The chemical problem at this site was to cover a largely hydrophobic helical surface while accommodating the charged side chains around it. The target, a bacterial DUF1127 domain-containing protein, presented leucines, isoleucines and aromatic rings bordered by arginines, lysines and acidic residues. The binder was a helical minibinder of 91 residues.

Target sequence: MPRPRLGLRPMTAAERQARRRAKLRRNAPAAASAPRSLPRPRRWAIAVAMLLALQDEYRTWLDNLPEGLEDSSTAEKLRAITELDLEELSAIDPPRGYGRD

Starting binder: MSKKEESEKLEKEIDEEIEIFVEVFFELNELIIEFIKSSPNKKGGKDDDKTTEALIKFFRRNIRIAYKLGADSEKAEKFLKKLEKIIEKNN

Structure prediction before any mutation:
Amino acid sequence: MPRPRLGLRPMTAAERQARRRAKLRRNAPAAASAPRSLPRPRRWAIAVAMLLALQDEYRTWLDNLPEGLEDSSTAEKLRAITELDLEELSAIDPPRGYGRD
Amino acid sequence: MSKKEESEKLEKEIDEEIEIFVEVFFELNELIIEFIKSSPNKKGGKDDDKTTEALIKFFRRNIRIAYKLGADSEKAEKFLKKLEKIIEKNN
């Protein structure tokens, strides 16, 4: 079994903020064109890696939730995320069939 | 120093983190939709057909979780409707 306590410090607040800014930049129309110079298979791999990292962080949060929050809607969201089979997704190689990419 | 206030702060922080997950998840889903759209036109690749089926199976399994996580998001609703149409079209 993995060591859930080691995940208590995988990401600082500054690192989480940097991830938010990078994600917001992807959603912005003007920034999307410039940052999207990366090939789509590369963006696929980056997104999967980010989802896996977030899932690990959320497992740690779920393990450390105060007892009074175990039945909260927030706890149910964390459980739903940690139950996703992202391992199945990561086993699919980034596709190369994106037209001429 | 209310327990209720402390719990509301923690839930708000966690919900904000979950929004990051949801946004990255939908970014990946857009890439997958683009792949699926290109696959039917290429028809000659059987490996692409298997990849497409695996992706559709993943989405069907996880679509309820994604919708639940972004239920109040217009973006999530639009994505789920696109995905349902693609799934219906591709079997």

All structures and binding outcomes here were model predictions, and experiments might show something different. Each step introduced one or more binder mutations into the parent sequence, meaning the best design up to that point, and was compared with it.

Binding after p.Glu13Lys, p.Leu28Met and p.Leu69Glu, in step 1, was predicted to be weaker. On binder helix 1, position 13 lost a marginal contact with target Trp61, while Met28 kept the leucine's partners, target Trp44, Ala47, Val48 and Leu89, and added Leu51. On helix 2, binder Glu69 left target Ile81 for Lys77 and Ala80. Replacing a hydrophobic contact with a charge may have been costly, but the mutations were not tested separately. The parent sequence was retained.

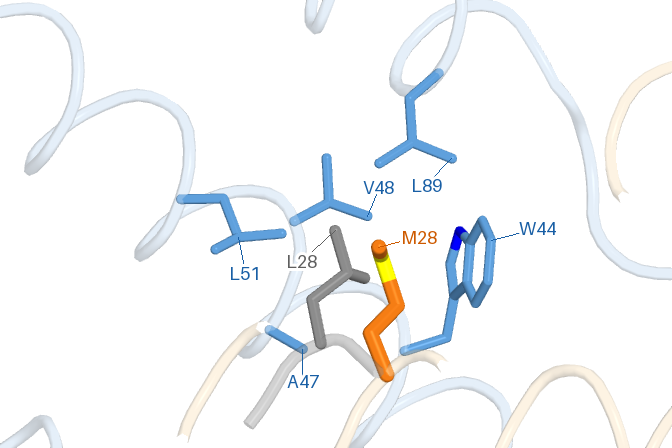
Binder p.Leu28Met with target Trp44, Ala47, Val48, Leu51 and Leu89; close-ups show the old side chain in gray, the new one in orange and target residues in blue. Only one of the repeated predictions is pictured each time, with dashes for its possible hydrogen bonds; some don't hold up in repeat predictions, and the text doesn't count them.

Step 2, p.Phe26Tyr, was probably indistinguishable from the parent sequence in predicted binding. Neither ring made lasting contact with the target from this position on helix 1, so the added hydroxyl apparently had nothing to engage. The mutation was dropped.

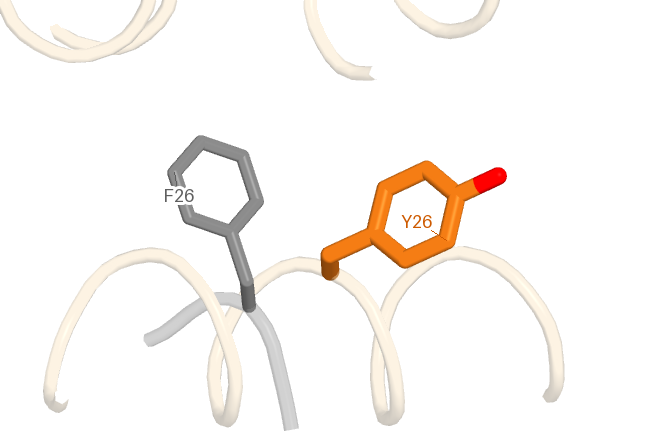
Binder p.Phe26Tyr, with no target residue near enough to draw.

For p.Glu23Phe with p.Ala54Gly, step 3, the computation gave essentially unaltered binding. Binder Phe23 reached target Ala32, where the glutamate had had no stable partner. Removing the methyl group at binder position 54 left it just grazing target Ile92, which binder Thr51 now contacted. Small gains and losses may have cancelled, and neither mutation was kept.

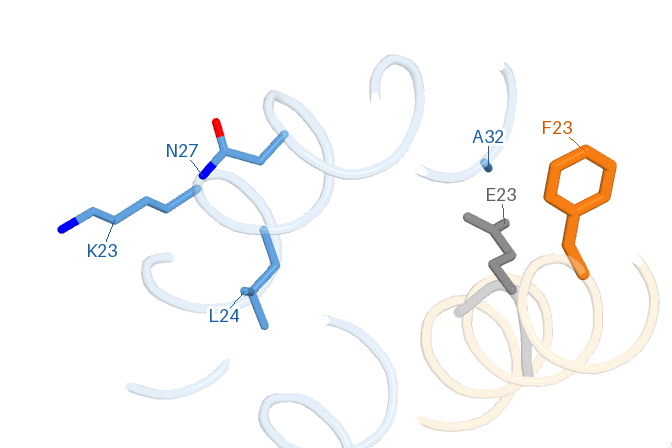
Binder p.Glu23Phe with target Lys23, Leu24, Asn27 and Ala32.

With p.Ile18Lys and p.Leu69Val in step 4, affinity was expected to decrease. Binder Ile18 had lain against target Lys77, Leu78 and Ile81, with a backbone hydrogen bond to Tyr58. The lysine kept only target Lys77, bringing two positive charges together. Binder Val69 still met target Ile81 and added Ala80, so lost packing and repulsion at position 18 seemed the likelier cause. Both mutations were discarded.

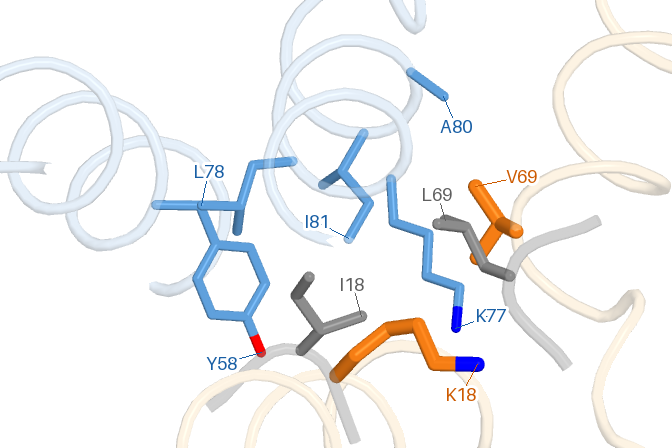
Binder p.Ile18Lys and p.Leu69Val with target Tyr58, Lys77, Leu78, Ala80 and Ile81.

In step 5, with p.Ile20Trp and p.Thr51Phe, modelled affinity fell. Binder Trp20 exchanged target Lys23 for Arg21, Arg25, Met50 and Leu54. Binder Phe51 spread over target Trp44 and the loop from Ile92 to Pro95, which the threonine had scarcely reached. Meanwhile, binder Leu28 lost target Val48 and Leu89 and gained Leu51. The bulky rings may have disturbed the neighbouring fit despite their own new contacts, and the parent sequence stood.

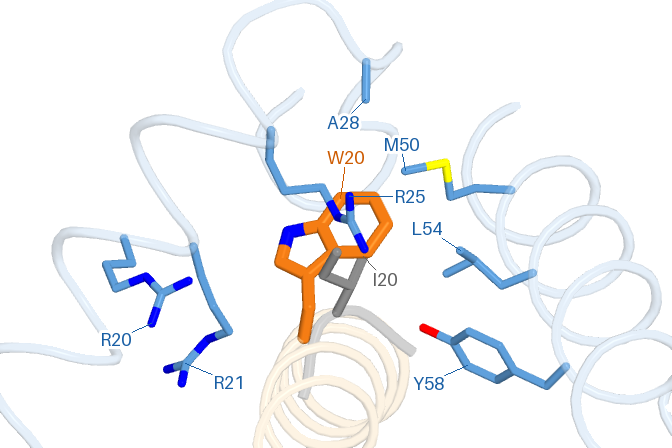
Binder p.Ile20Trp with target Arg20, Arg21, Arg25, Ala28, Met50, Leu54 and Tyr58.

Computationally, the step 6 binder, carrying p.Glu13Phe and p.Glu17Ser, bound more favorably than the parent sequence. Binder Glu13 had only brushed target Trp61, whereas Phe13 rested against target Ala18, Arg19 and Ala22. Binder Glu17 had sat near the like charge of target Glu57. Serine removed that pairing, preserved the contacts with target Tyr58 and Trp61, and added a hydrogen bond to Tyr58. Either the new nonpolar surface or the better polar match could have helped. Both mutations were carried forward.

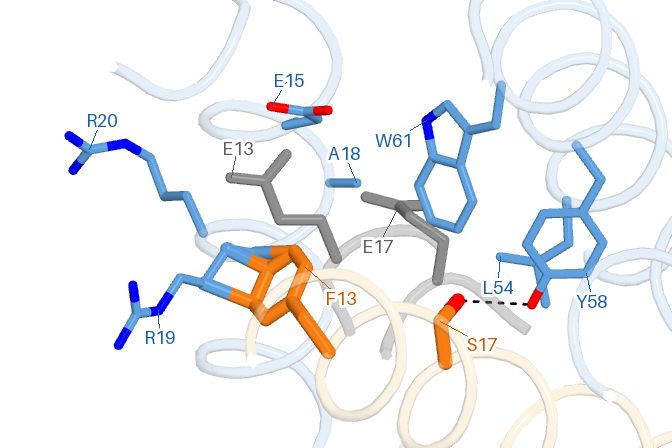
Binder p.Glu17Ser and p.Glu13Phe with target Glu15, Ala18, Arg19, Arg20, Leu54, Tyr58 and Trp61.

Predicted binding after p.Glu11Tyr and p.Ile18Lys, step 7, was far weaker. The model could not place this binder reliably, so no new contacts could be read. In the parent sequence, binder Glu11 had met target Leu69 and Thr74, and binder Ile18 had covered target Tyr58, Lys77, Leu78 and Ile81. As in step 4, lysine may have been ill suited to this patch, though the tyrosine's share was unknown. The pair was rejected.

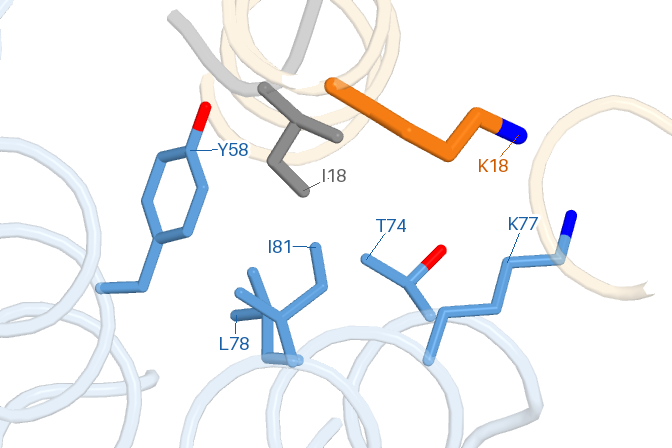
Binder p.Ile18Lys with target Tyr58, Thr74, Lys77, Leu78 and Ile81.

Step 8, p.Lys37Asp, was modelled as probably no different from the parent sequence. This helix 1 position had no persistent target partner with either charge, which plausibly explained why the reversal mattered so little. Lysine was retained.

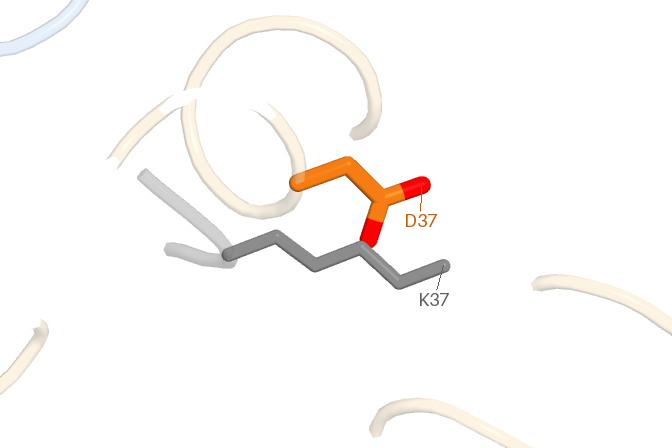
Binder p.Lys37Asp, with no target residue within drawing range.

The computed result for p.Phe21Leu, step 9, was much weaker binding. Binder Phe21, midway along helix 1, had occupied a pocket formed by target Leu51, Leu54, Tyr58, Ile81, Leu84 and Leu86. Leucine reached only Leu54 and Tyr58. The binder also shifted, and its Leu31 lost target Arg40 and a backbone hydrogen bond to Tyr98. Hydrophobicity alone was apparently insufficient without the ring's size and shape, and phenylalanine stayed.

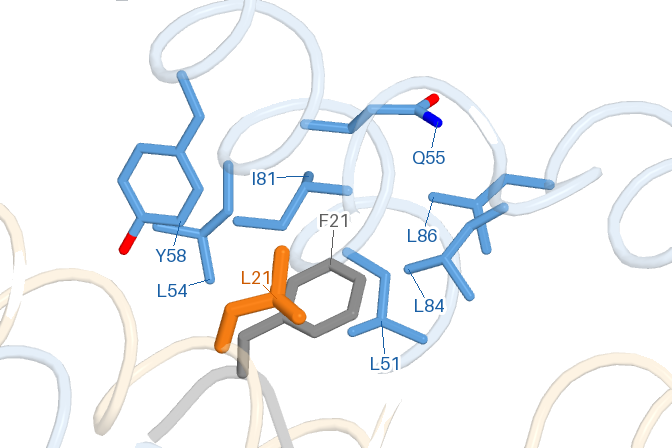
Binder p.Phe21Leu with target Leu51, Leu54, Gln55, Tyr58, Ile81, Leu84 and Leu86.

With p.Phe25His, p.Leu31Phe and p.Ile65Trp in step 10, affinity was expected to decrease sharply. Binder Phe25 had contacted target Leu51 and Leu84, but the more polar histidine hardly reached Leu51. Binder Phe31 kept target Arg40 and Trp44 while losing Arg43 and the backbone bond to Tyr98. Binder Trp65 kept target Leu84 but lost Ala80 and Glu83. Every mutated position lost partners, so no single one could be blamed, and none was kept.

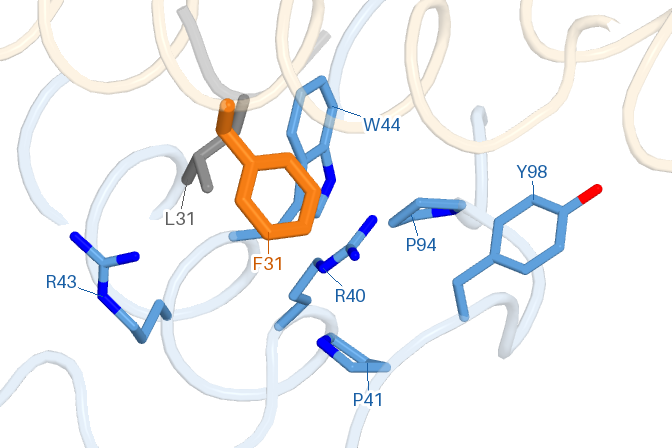
Binder p.Leu31Phe with target Arg40, Pro41, Arg43, Trp44, Pro94 and Tyr98.

With p.Phe21Tyr, step 11, predicted affinity fell. Binder Tyr21 still met target Leu51, Leu54, Tyr58 and Ile81 but lost Leu84 and Leu86, and binder Ile18 lost target Leu78. The penalty was smaller than for leucine, suggesting that the ring preserved part of the fit while its hydroxyl was poorly accommodated in the nonpolar pocket. The parent sequence was unchanged.

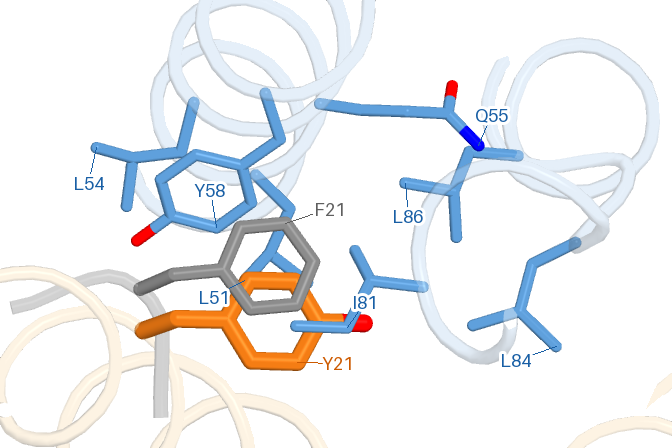
Binder p.Phe21Tyr with target Leu51, Leu54, Gln55, Tyr58, Ile81, Leu84 and Leu86.

In the model, the step 12 binder with p.Val24Glu, p.Leu28Val and p.Ala54Glu compared unfavorably with the parent sequence. Binder Glu24 formed a salt bridge with target Arg21 and gained Met50, but gave up Ala32 and Ala47. Binder Val28 traded target Val48 for Leu51 and Leu89, and binder Glu54 had little hold on target Ile92. The binder moved, and its Leu31 and Phe35 lost their interactions with target Tyr98. Placing carboxylates beside hydrophobic surfaces may have cost more than the salt bridge returned. The set was dropped.

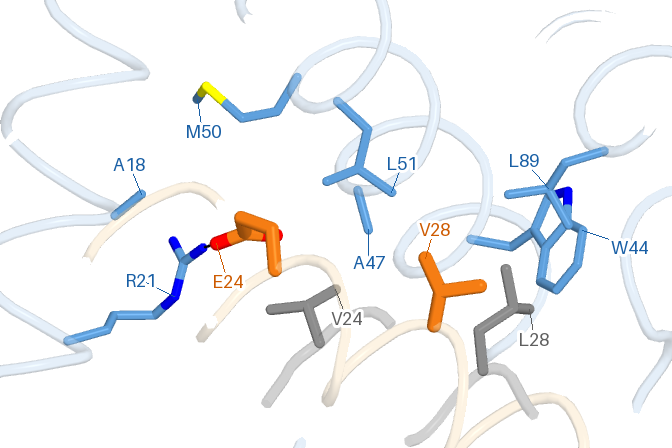
Binder p.Leu28Val and p.Val24Glu with target Ala18, Arg21, Trp44, Ala47, Met50, Leu51 and Leu89.

Binding after p.Leu10Phe and p.Leu55His, step 13, was computed to be weaker. Binder Leu10 had lain against target Glu15, Pro66 and Leu69, whereas the phenylalanine met only Trp61. Binder His55 kept target Trp44 and Ile92 and added Pro95, but brought a polar ring into nonpolar surroundings. Either change could have contributed, and both leucines remained.

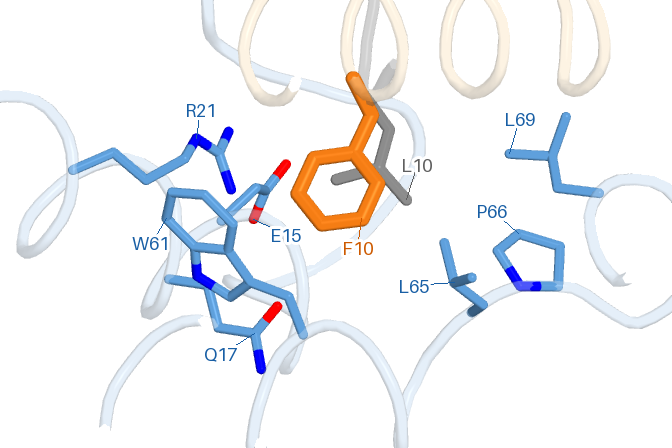
Binder p.Leu10Phe with target Glu15, Gln17, Arg21, Trp61, Leu65, Pro66 and Leu69.

Step 14, p.Leu10His, probably bound more loosely than the parent sequence, according to the prediction. Binder His10 contacted target Gln17 in place of Glu15, Pro66 and Leu69. Both rings tried here had left the target's Pro66–Leu69 loop, suggesting that a branched aliphatic side chain suited it better. The mutation was not adopted.

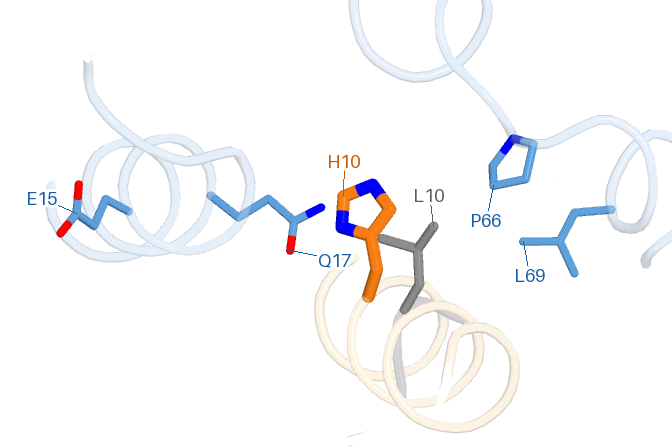
Binder p.Leu10His with target Glu15, Gln17, Pro66 and Leu69.

For p.Phe25Ile, step 15, the computation gave tighter binding. Binder Ile25 kept target Leu51 and released Leu84, and the binder settled into a different position. Salt bridges formed from binder Asp15 to target Lys77 and from binder Glu34 to target Arg43, while binder Ile18 and Leu28 lost target Leu78 and Val48, respectively. The contacts did not clearly explain the gain, since the Lys77 bridge had also appeared in steps 9 to 11. A compact side chain that remained nonpolar, unlike the earlier histidine, may have let the helix seat better. Ile25 joined the parent sequence.

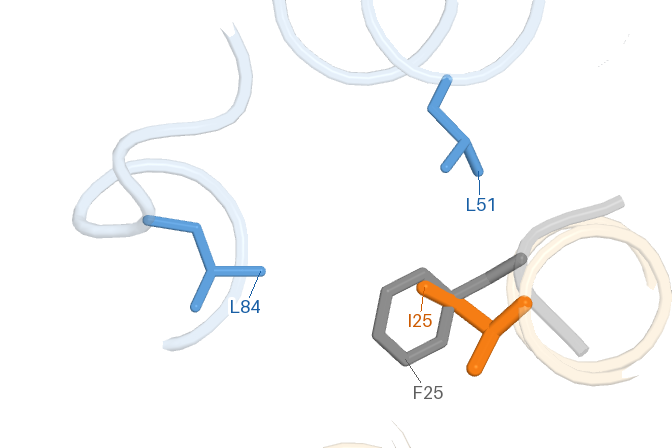
Binder p.Phe25Ile with target Leu51 and Leu84.

With p.Asp15Glu, p.Ile33Leu and p.Ser38Phe in step 16, affinity was expected to increase. Binder Glu15 preserved the hydrogen bond to target Thr74 and the salt bridge to Lys77, and its longer chain also lay against both. Binder position 33 stayed clear of the target, while Phe38 offered target Tyr98 a ring in place of serine. Elsewhere, binder Phe13 gained target Gln17 and Arg20, and binder Ile18 lost target Tyr58. Added packing at positions 15 and 38 was a plausible explanation, though neither was isolated. All three mutations were carried forward.

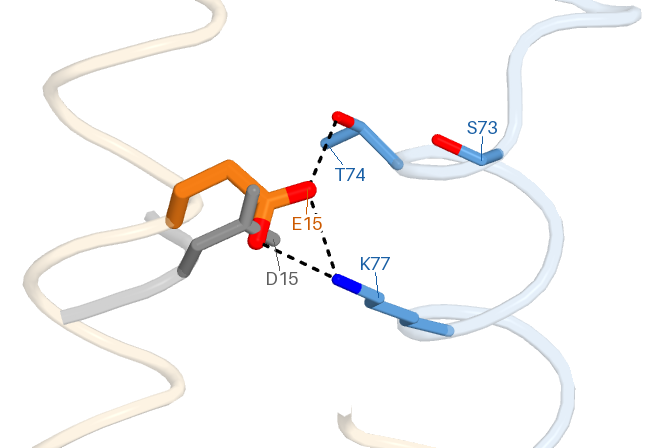
Binder p.Asp15Glu with target Ser73, Thr74 and Lys77.

With p.Lys3Leu, p.Lys57Arg and p.Lys75Glu, step 17, modelled affinity stayed about where it was. Binder positions 3 and 75 did not engage the target before or after, and binder Arg57 lost only the lysine's faint contact with target Glu88. These sites appeared peripheral to the interface, and the mutations were left out.

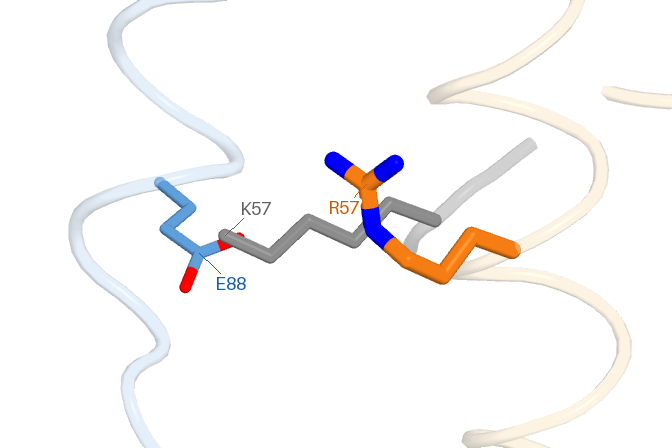
Binder p.Lys57Arg with target Glu88.

The best design overall came from step 16 and combined p.Glu13Phe, p.Asp15Glu, p.Glu17Ser, p.Phe25Ile, p.Ile33Leu and p.Ser38Phe. It was predicted to bind far better than the starting binder, with a confidently modelled interface.

Final binder: MSKKEESEKLEKFIEESIEIFVEVIFELNELILEFIKFSPNKKGGKDDDKTTEALIKFFRRNIRIAYKLGADSEKAEKFLKKLEKIIEKNN

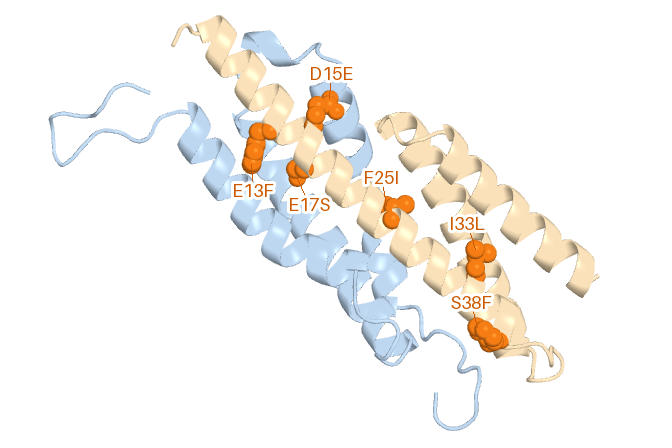
The whole final complex, with the target in pale blue, the binder in pale orange and side chains that differ from the start as orange spheres.

The predictions favored a closely fitted hydrophobic face along binder helix 1. The clearest preference was for phenylalanine at binder position 21, in the target pocket spanning Leu51 to Leu86. Around it, the favored binders carried aliphatic side chains: leucine at position 10 against target Pro66, isoleucine at 18 against target Ile81, and isoleucine at 25 against target Leu51. Binder Val24, Leu28 and Leu31 continued this face toward target Trp44, supported by binder Leu55, Phe58, Ile65 and Leu69 on helix 2, although none of these was tested alone.

Toward the edges, the predictions favored matched polar groups and selected rings, with the evidence coming from combined mutations. Binder Ser17 hydrogen-bonded to target Tyr58, binder Glu15 paired with target Thr74 and Lys77, and binder Phe13 and Phe38 covered target Trp61 and Tyr98, respectively. Binder Glu27 and Glu34 complemented the arginines around target Arg43.

The predictions disfavored leucine or tyrosine at binder position 21, rings at 10, and combinations that put lysine at 18 or carboxylates against hydrophobic patches. Extra bulk and extra contacts did not guarantee better predicted binding, and the mutations tried away from the interface, at binder positions 3, 26, 37 and 75, made little computed difference.